Engineer: The site on this Cryobacterium flavodoxin is made of loops that mix greasy side chains with charges and polar backbone. How does a helical minibinder of 94 residues cover the first while satisfying the rest?

The target sequence is: MHARVVYDTTFGNTRTIAEVIAAELGQGTTTLSLGDLTDASLDGVDVLVVGCPINGWRPTERMQEFLHSLTPGSLTGVRAAAFDTRVKLFIHGDAAGKISHALHDAGATIVAKPQGFIVQGTEGPLAPGETGKAGAWAAFIGAELRATA

The starting binder is: QSEEAEVEEQLEQLREENPEYAEMLEEIELDEEEILKEFKPEEFENEPGFDQMIEEAKQLAQAAKQQGYISQAIDIYLAVYFYYKYKEKKKAQQ

Predicted structure:
């Protein structure tokens, strides 16, 4: 398994979630900020988890640019999942769902429902229990990967 | 002056002062009916202190705006705006 957790982050909360997911998926799983992305960054990746904060009701601008750069079929054979971080609000926009749809449209098989994680205030930190939820979500992904291998 | 009008004024001010967000706000306005169809306020409005939660959200949005966190301020003001629109629509159905 060659897995990567690709993320964009504004205040570091999404990076924290990405690191928890990578640790749970296994020793060979790496994280990658969109700011460090190169043309070769996804070469050989067979599992891709992607996340960013909700930023103006949608994914961050950098995440939107990344998703638009994906050519049709470029993720064929990739198994994927999406997440976002969000302010605790009674209604919110969507980033994880939009990321998930874009990955699927690029050819990926989606292996988990899009997942949101709560930040306190605007800057964080993550709400209590959210890193535990991230670990549990990543464990679910790991189980799905074994079942669909 | 109504609570809804105050939030609408804040969103309009943010749009005017930050033209890079004008297209995004316009797209959200076009999607308003779809957003309201999926809105499930019963998960929140029955909790004790919900009115305080609305006031805290407005304060958080203003603080975010003052810190230059424009997209975060927009997200929070939109949440309050959609809640007031939900209440207005629910009241009209009674």
């Amino acid at each position: 398994m060659h897995a990567r957790v690709v993320y964009d982050t504004t205040f570091g909360n999404t990076r924290t979630i990405a690191e928890v997911i990578a640790a749970e998926l296994g020793q060979g799983t790496t994280t990658l900020s969109l700011g460090d992305l190169t043309d070769a960054s996804l070469d050989g990746v067979d599992v891709l988890v992607v996340g960013c904060p909700i930023n103006g009701w949608r994914p961050t601008e950098r995440m939107q640019e990344f998703l638009h750069s994906l050519t049709p079929g470029s993720l064929t054979g990739v198994r994927a999942a999406a997440f976002d971080t969000r302010v605790k609000l009674f209604i919110h926009g969507d980033a994880a769902g939009k990321i998930s749809h874009a990955l699927h449209d690029a050819g990926a098989t989606i292996v988990a429902k899009p997942q949101g994680f709560i930040v306190q205030g605007t800057e964080g930190p993550l709400a209590p229990g959210e890193t535990g939820k991230a670990g549990a979500w990543a464990a679910f992904i790991g189980a799905e990967l074994r079942a669909t291998a | 002056q109504s609570e809804e009008a105050e939030v609408e004024e804040q969103l309009e001010q943010l749009r005017e002062e930050n033209p890079e967000y004008a297209e995004m706000l316009e797209e959200i306005e076009l999607d308003e009916e779809e957003i309201l169809k999926e809105f499930k306020p019963e998960e929140f409005e029955n909790e004790p202190g919900f009115d305080q939660m609305i006031e805290e959200a407005k304060q958080l949005a203003q603080a975010a705006k003052q810190q230059g966190y424009i997209s975060q301020a927009i997200d929070i003001y939109l949440a309050v705006y959609f809640y007031y629109k939900y209440k207005e629509k629910k009241k009209a159905q009674q």

Analyst: All the structures and binding effects here are computed predictions, and none is a measurement. At the start, binder helix 2 lies against the target's Trp57 and Arg58, and helix 3 against its Phe90, Gly121 and Thr122. Helix 4 spans the loops carrying Trp57 and Phe90. This design is our initial running best.

Engineer: What happens when the binder takes L60A+L78F?

Analyst: Predicted binding is reduced. In helix 3, alanine loses the contacts that Leu60 makes with target Gly121 and Thr122. In helix 4, Phe78 meets target Trp57, as leucine already does. The lost packing may be the cost, but the two changes can't be separated.

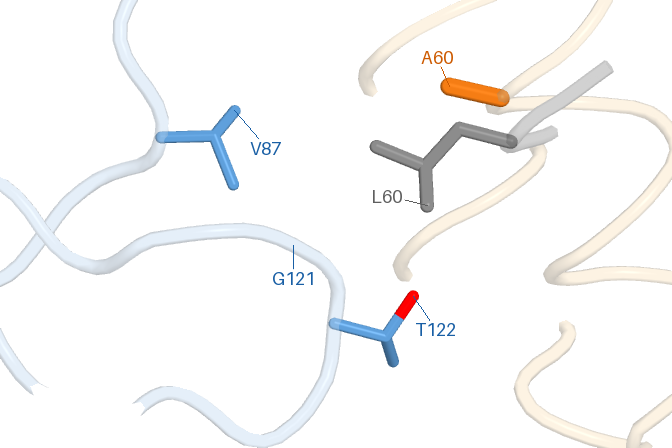
L60A beside target Val87, Gly121 and Thr122, with the old side chain gray, the new one orange and target residues blue. Throughout, dashed lines are the polar contacts of just the one model drawn; only those that persist from model to model count as bonds in the text.

Engineer: How about E27L+D75A?

Analyst: The candidate underperforms badly in silico, with no reliable bound arrangement. Glu27 in helix 2 normally forms a salt bridge with target Arg58, while Asp75 in helix 4 hydrogen-bonds to the backbone of target Gly56 and Trp57. Nonpolar side chains can supply neither interaction.

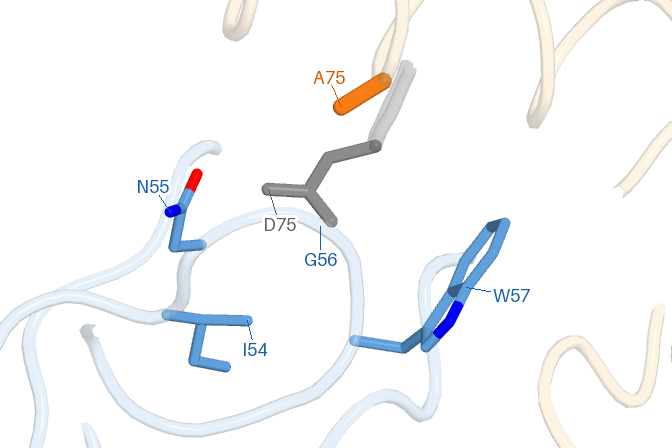
D75A beside target Ile54, Asn55, Gly56 and Trp57.

Engineer: And F44Y+L60F?

Analyst: The modelled interaction gets weaker. Tyr44, in a binder loop, keeps the contact with target Phe90, and Phe60 reaches target Val87 as well as Gly121 and Thr122. Binder Gln72 trades packing against target Phe11 for a hydrogen bond to the Thr122 backbone. These contacts don't readily explain the decline.

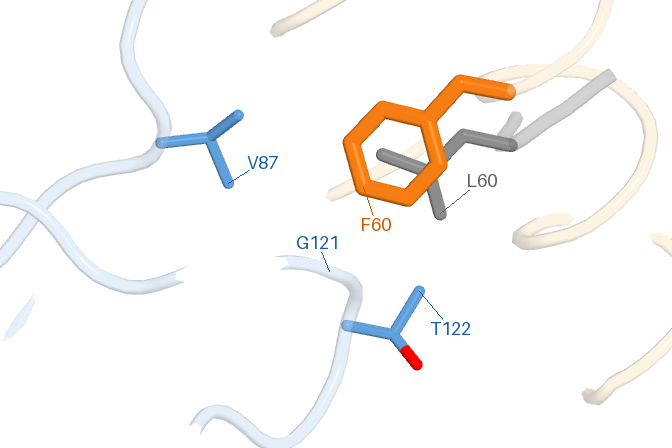
L60F with target Val87, Gly121 and Thr122.

Engineer: What does D75M+A79L do in helix 4?

Analyst: It is predicted to weaken binding greatly, and the binder's placement becomes uncertain. Methionine cannot reproduce aspartate's hydrogen bonds. Ala79 sits against target Leu89, Phe90 and Ile91, where leucine may be too bulky. Either change could be responsible.

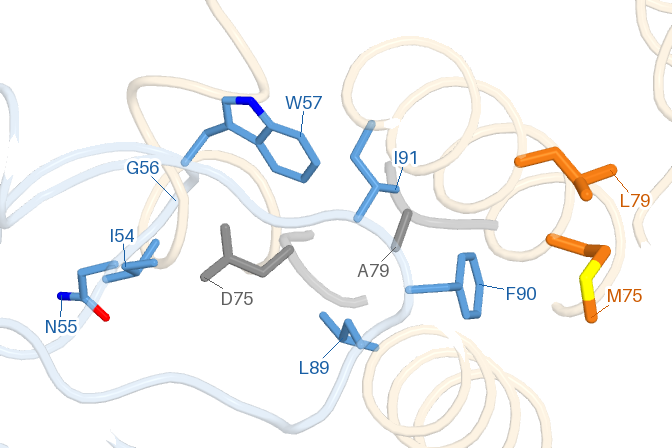
D75M+A79L laid onto the earlier design's pose, with target Gly56, Trp57, Leu89, Phe90 and Ile91.

Engineer: What about L60N+A79Y?

Analyst: Predicted binding is sharply reduced, and no dependable complex emerges. Asparagine puts a polar group where leucine meets target Gly121 and Thr122. Tyrosine puts a whole ring where alanine fits against the target's Phe90 loop, so crowding is plausible.

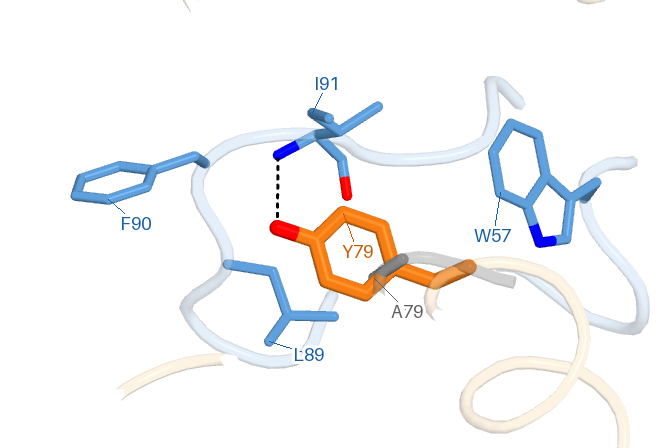
A79Y among target Trp57, Leu89, Phe90 and Ile91.

Engineer: How does L60I+D75E fare?

Analyst: It is predicted to impair binding severely, leaving no trustworthy pose. Isoleucine remains hydrophobic and glutamate remains acidic, so shape seems to matter. One extra methylene could misplace the carboxylate that bonds to the target's Gly56 and Trp57 backbone, though branching at binder position 60 may contribute.

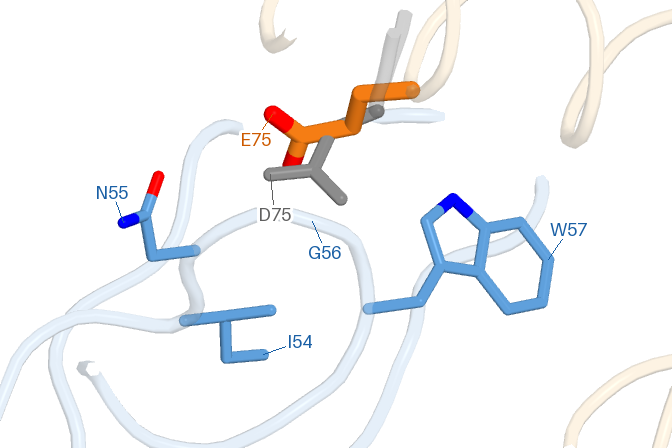
D75E next to target Ile54, Asn55, Gly56 and Trp57.

Engineer: And Q67I+Q72H?

Analyst: The modelled interaction gets much weaker, and its geometry is unresolved. Gln67 in helix 3 only grazes target Glu123, whereas Gln72 in helix 4 rests against target Phe11 and Thr122. That makes the stiffer histidine the likelier culprit, without proving it.

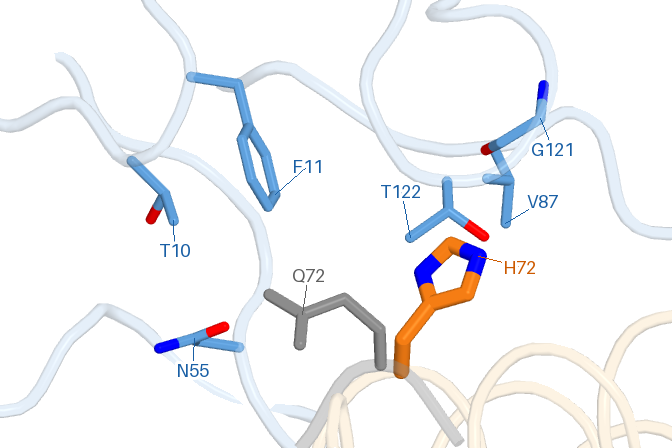
Q72H with target Phe11, Asn55, Thr122 and their neighbours.

Engineer: What comes of I35F+F82W?

Analyst: This pair underperforms in silico. Position 35, in helix 2, switches from target Trp57 to Ile91. Position 82, in helix 4, keeps Trp57 but loses Ile91, and binder Ala79 loses target Leu89. The larger rings appear to disturb the existing fit.

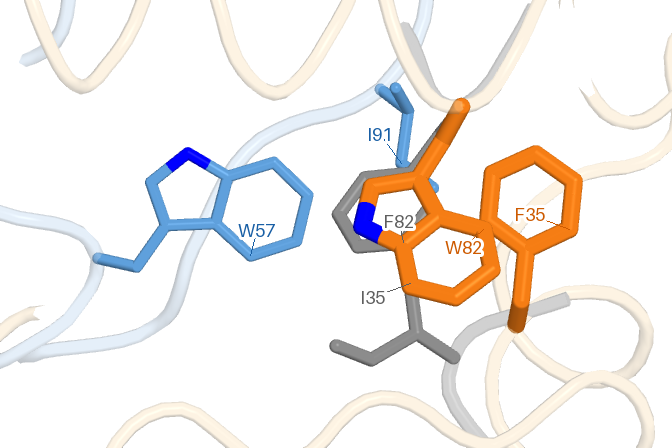
I35F+F82W beside target Trp57 and Ile91.

Engineer: What is the effect of Y69R+Y83R?

Analyst: Predicted binding is greatly reduced, with no convincing placement. Tyr69, in a binder loop, normally touches target Phe11 and Glu123 and hydrogen-bonds to the latter. Tyr83 in helix 4 touches target Phe90. Arginine could in principle pair with Glu123, but flexible, charged chains may replace these rings poorly.

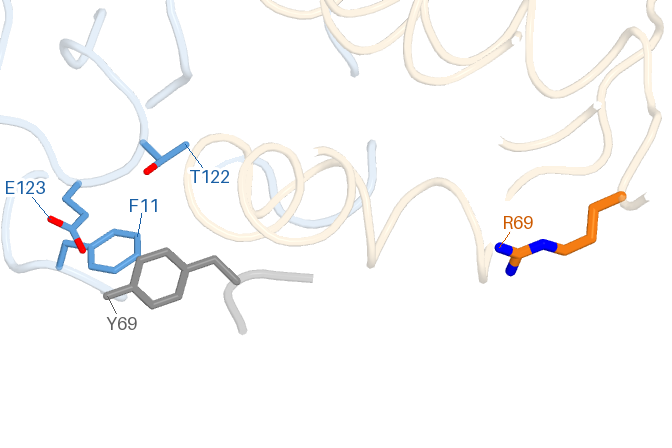
Y69R laid onto the earlier design's pose, with target Phe11, Thr122 and Glu123.

Engineer: How about I35F+A79W?

Analyst: It underperforms by a wide margin in silico, and the binder cannot be placed reliably. The original residues meet target Trp57 and the Phe90 loop, respectively. Since I35F still allows a pose when paired with F82W, suspicion falls on tryptophan's bulk at position 79.

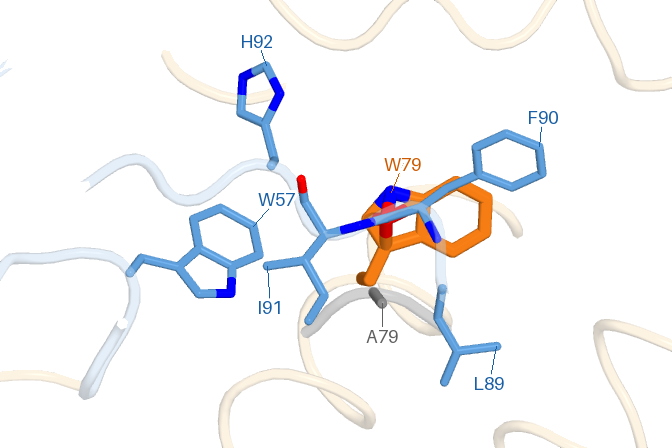
A79W among target Trp57, Leu89, Phe90, Ile91 and His92.

Engineer: And F39D+Y69F?

Analyst: Predicted binding is essentially unchanged, so the starting design remains the running best. Aspartate in helix 2 gives up Phe39's contacts with target Phe90 and Ile91. Phe69 still lies against target Phe11 and Glu123, without the hydrogen bond. Both that bond and the Phe39 ring seem dispensable, unless the changes offset each other.

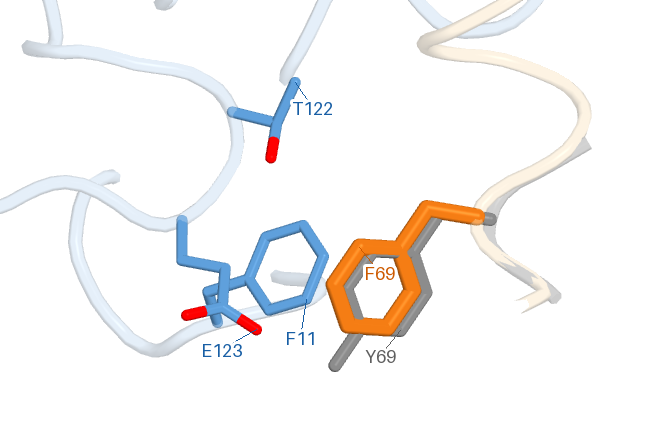
Y69F beside target Phe11, Thr122 and Glu123.

Engineer: What does S71A+I76Y give?

Analyst: It is predicted to strengthen binding and becomes the running best. Both positions are in helix 4. Ala71 touches target Asn55, as serine does. Tyr76 keeps isoleucine's contact with target Leu89, adds Val87 and hydrogen-bonds to Thr122, while binder Leu60 loses its packing on Gly121 and Thr122. A ring with a polar tip plausibly suits this mixed surface, although the credit belongs to the pair.

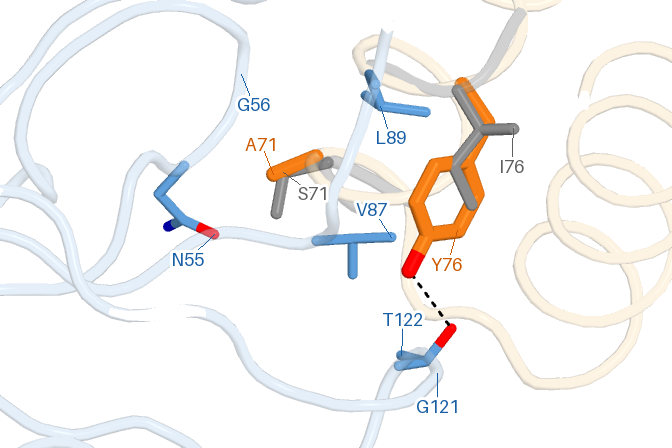
S71A+I76Y with target Asn55, Gly56, Val87, Leu89, Gly121 and Thr122.

Engineer: On that background, what about M24V+F82L?

Analyst: Predicted binding is improved, and both changes carry forward. Met24 in helix 2 lies against target Gly56, Trp57 and Arg58, which valine only brushes. Leu82 preserves phenylalanine's contacts with target Trp57 and Ile91. Smaller side chains may let the helices settle around Trp57, but the contacts alone don't explain the gain.

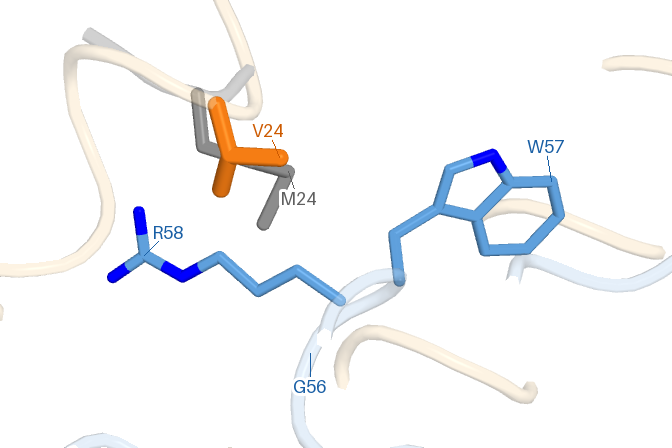
M24V near target Gly56, Trp57 and Arg58.

Engineer: How does D75E+L78K compare?

Analyst: The modelled interaction gets far weaker. Both new side chains touch target Trp57, but Glu75 lacks aspartate's hydrogen bonds to the Gly56 and Trp57 backbone. Backbone hydrogen bonds linking binder Glu20 to target Arg58 and binder Ala71 to target Gly56 also disappear. This fits a need for aspartate's exact reach, though replacing Leu78 with a charge may hurt too.

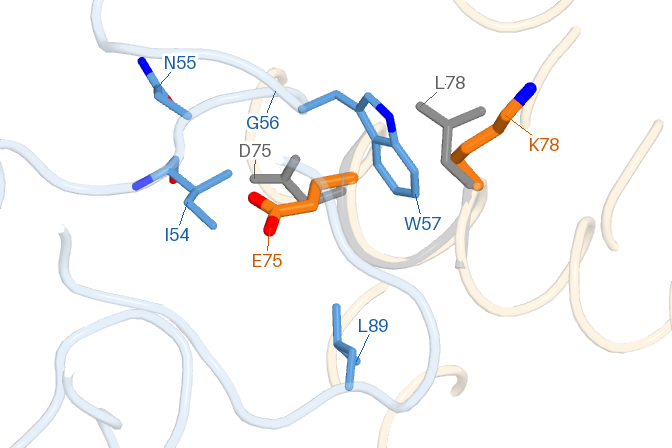
D75E+L78K with target Ile54, Asn55, Gly56, Trp57 and Leu89.

Engineer: And L60M+A79S?

Analyst: The candidate is about level in silico, and neither change is kept. Met60, like leucine, only skims the target. Ser79 retains target Leu89 and exchanges packing against Phe90 and Ile91 for hydrogen bonds to their backbone. Small size appears to matter more there than polarity.

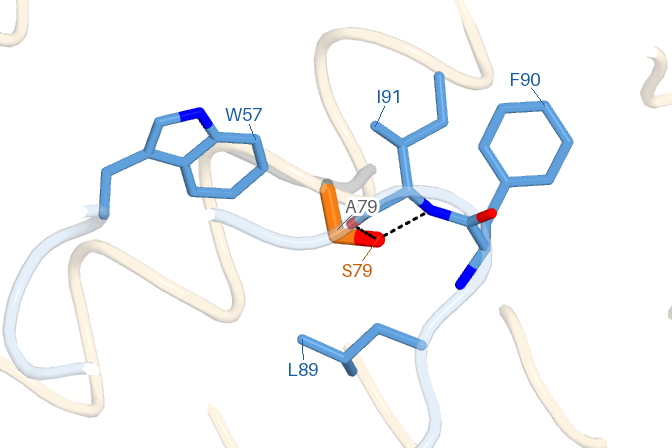
A79S among target Trp57, Leu89, Phe90 and Ile91.

Engineer: What happens with I28V+L60Q?

Analyst: It outperforms the running best in silico and replaces it. Val28 in helix 2 keeps isoleucine's contact with target Trp57, and Gln60 stays at the fringe of target Gly121 and Thr122. Binder Gln72 regains target Phe11 and binder Tyr76 adds a hydrogen bond to the Thr122 backbone, while binder Tyr83 loses target Phe90. The benefit may come indirectly, from a shift in seating.

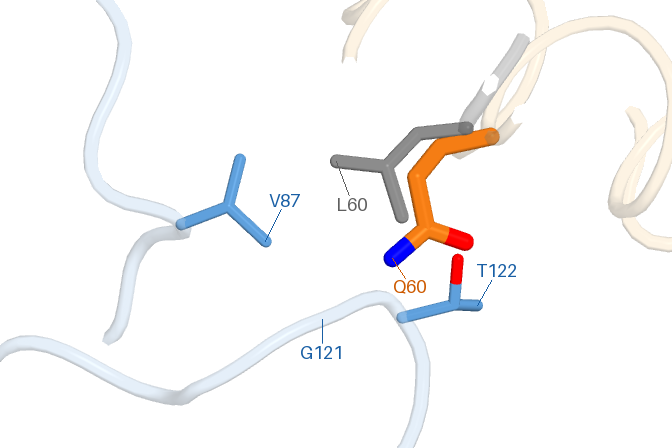
L60Q near target Val87, Gly121 and Thr122.

Engineer: Which design is best overall?

Analyst: The one carrying M24V+I28V+L60Q+S71A+I76Y+F82L. Its predicted binding is greatly improved over the start, and its interface is modelled with confidence.

Its sequence is: QSEEAEVEEQLEQLREENPEYAEVLEEVELDEEEILKEFKPEEFENEPGFDQMIEEAKQQAQAAKQQGYIAQAIDYYLAVYLYYKYKEKKKAQQ

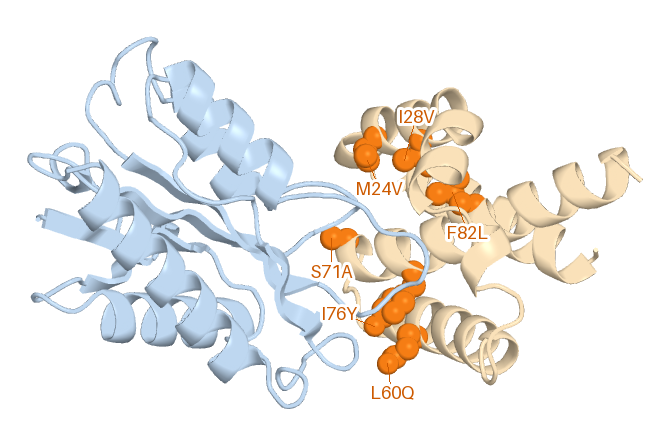
The whole final complex, with the target pale blue, the binder pale orange and side chains that differ from the start as orange spheres.

Engineer: So what does this target want from a binder?

Analyst: The predictions favor an interface centred on helix 4, with Asp75 bonding to the target's Gly56 and Trp57 backbone and a small residue, alanine or serine, at 79. They also favor Tyr76 bridging target Val87, Leu89 and Thr122, together with Ala71 beside target Asn55.

Around target Trp57, the preferred design uses modest aliphatic side chains: Val24, Val28, Leu78 and Leu82. Binder Phe44, Phe50 and Ile54 cover target Phe90, while Gln72 and an aromatic ring at 69 meet target Phe11.

Every change comes paired, so rules for single positions are inferences. With that caution, the predictions argue against replacing Asp75, even with glutamate, adding bulk at 79, enlarging the side chains around target Trp57, or trading the interface tyrosines at 69 and 83 for arginine.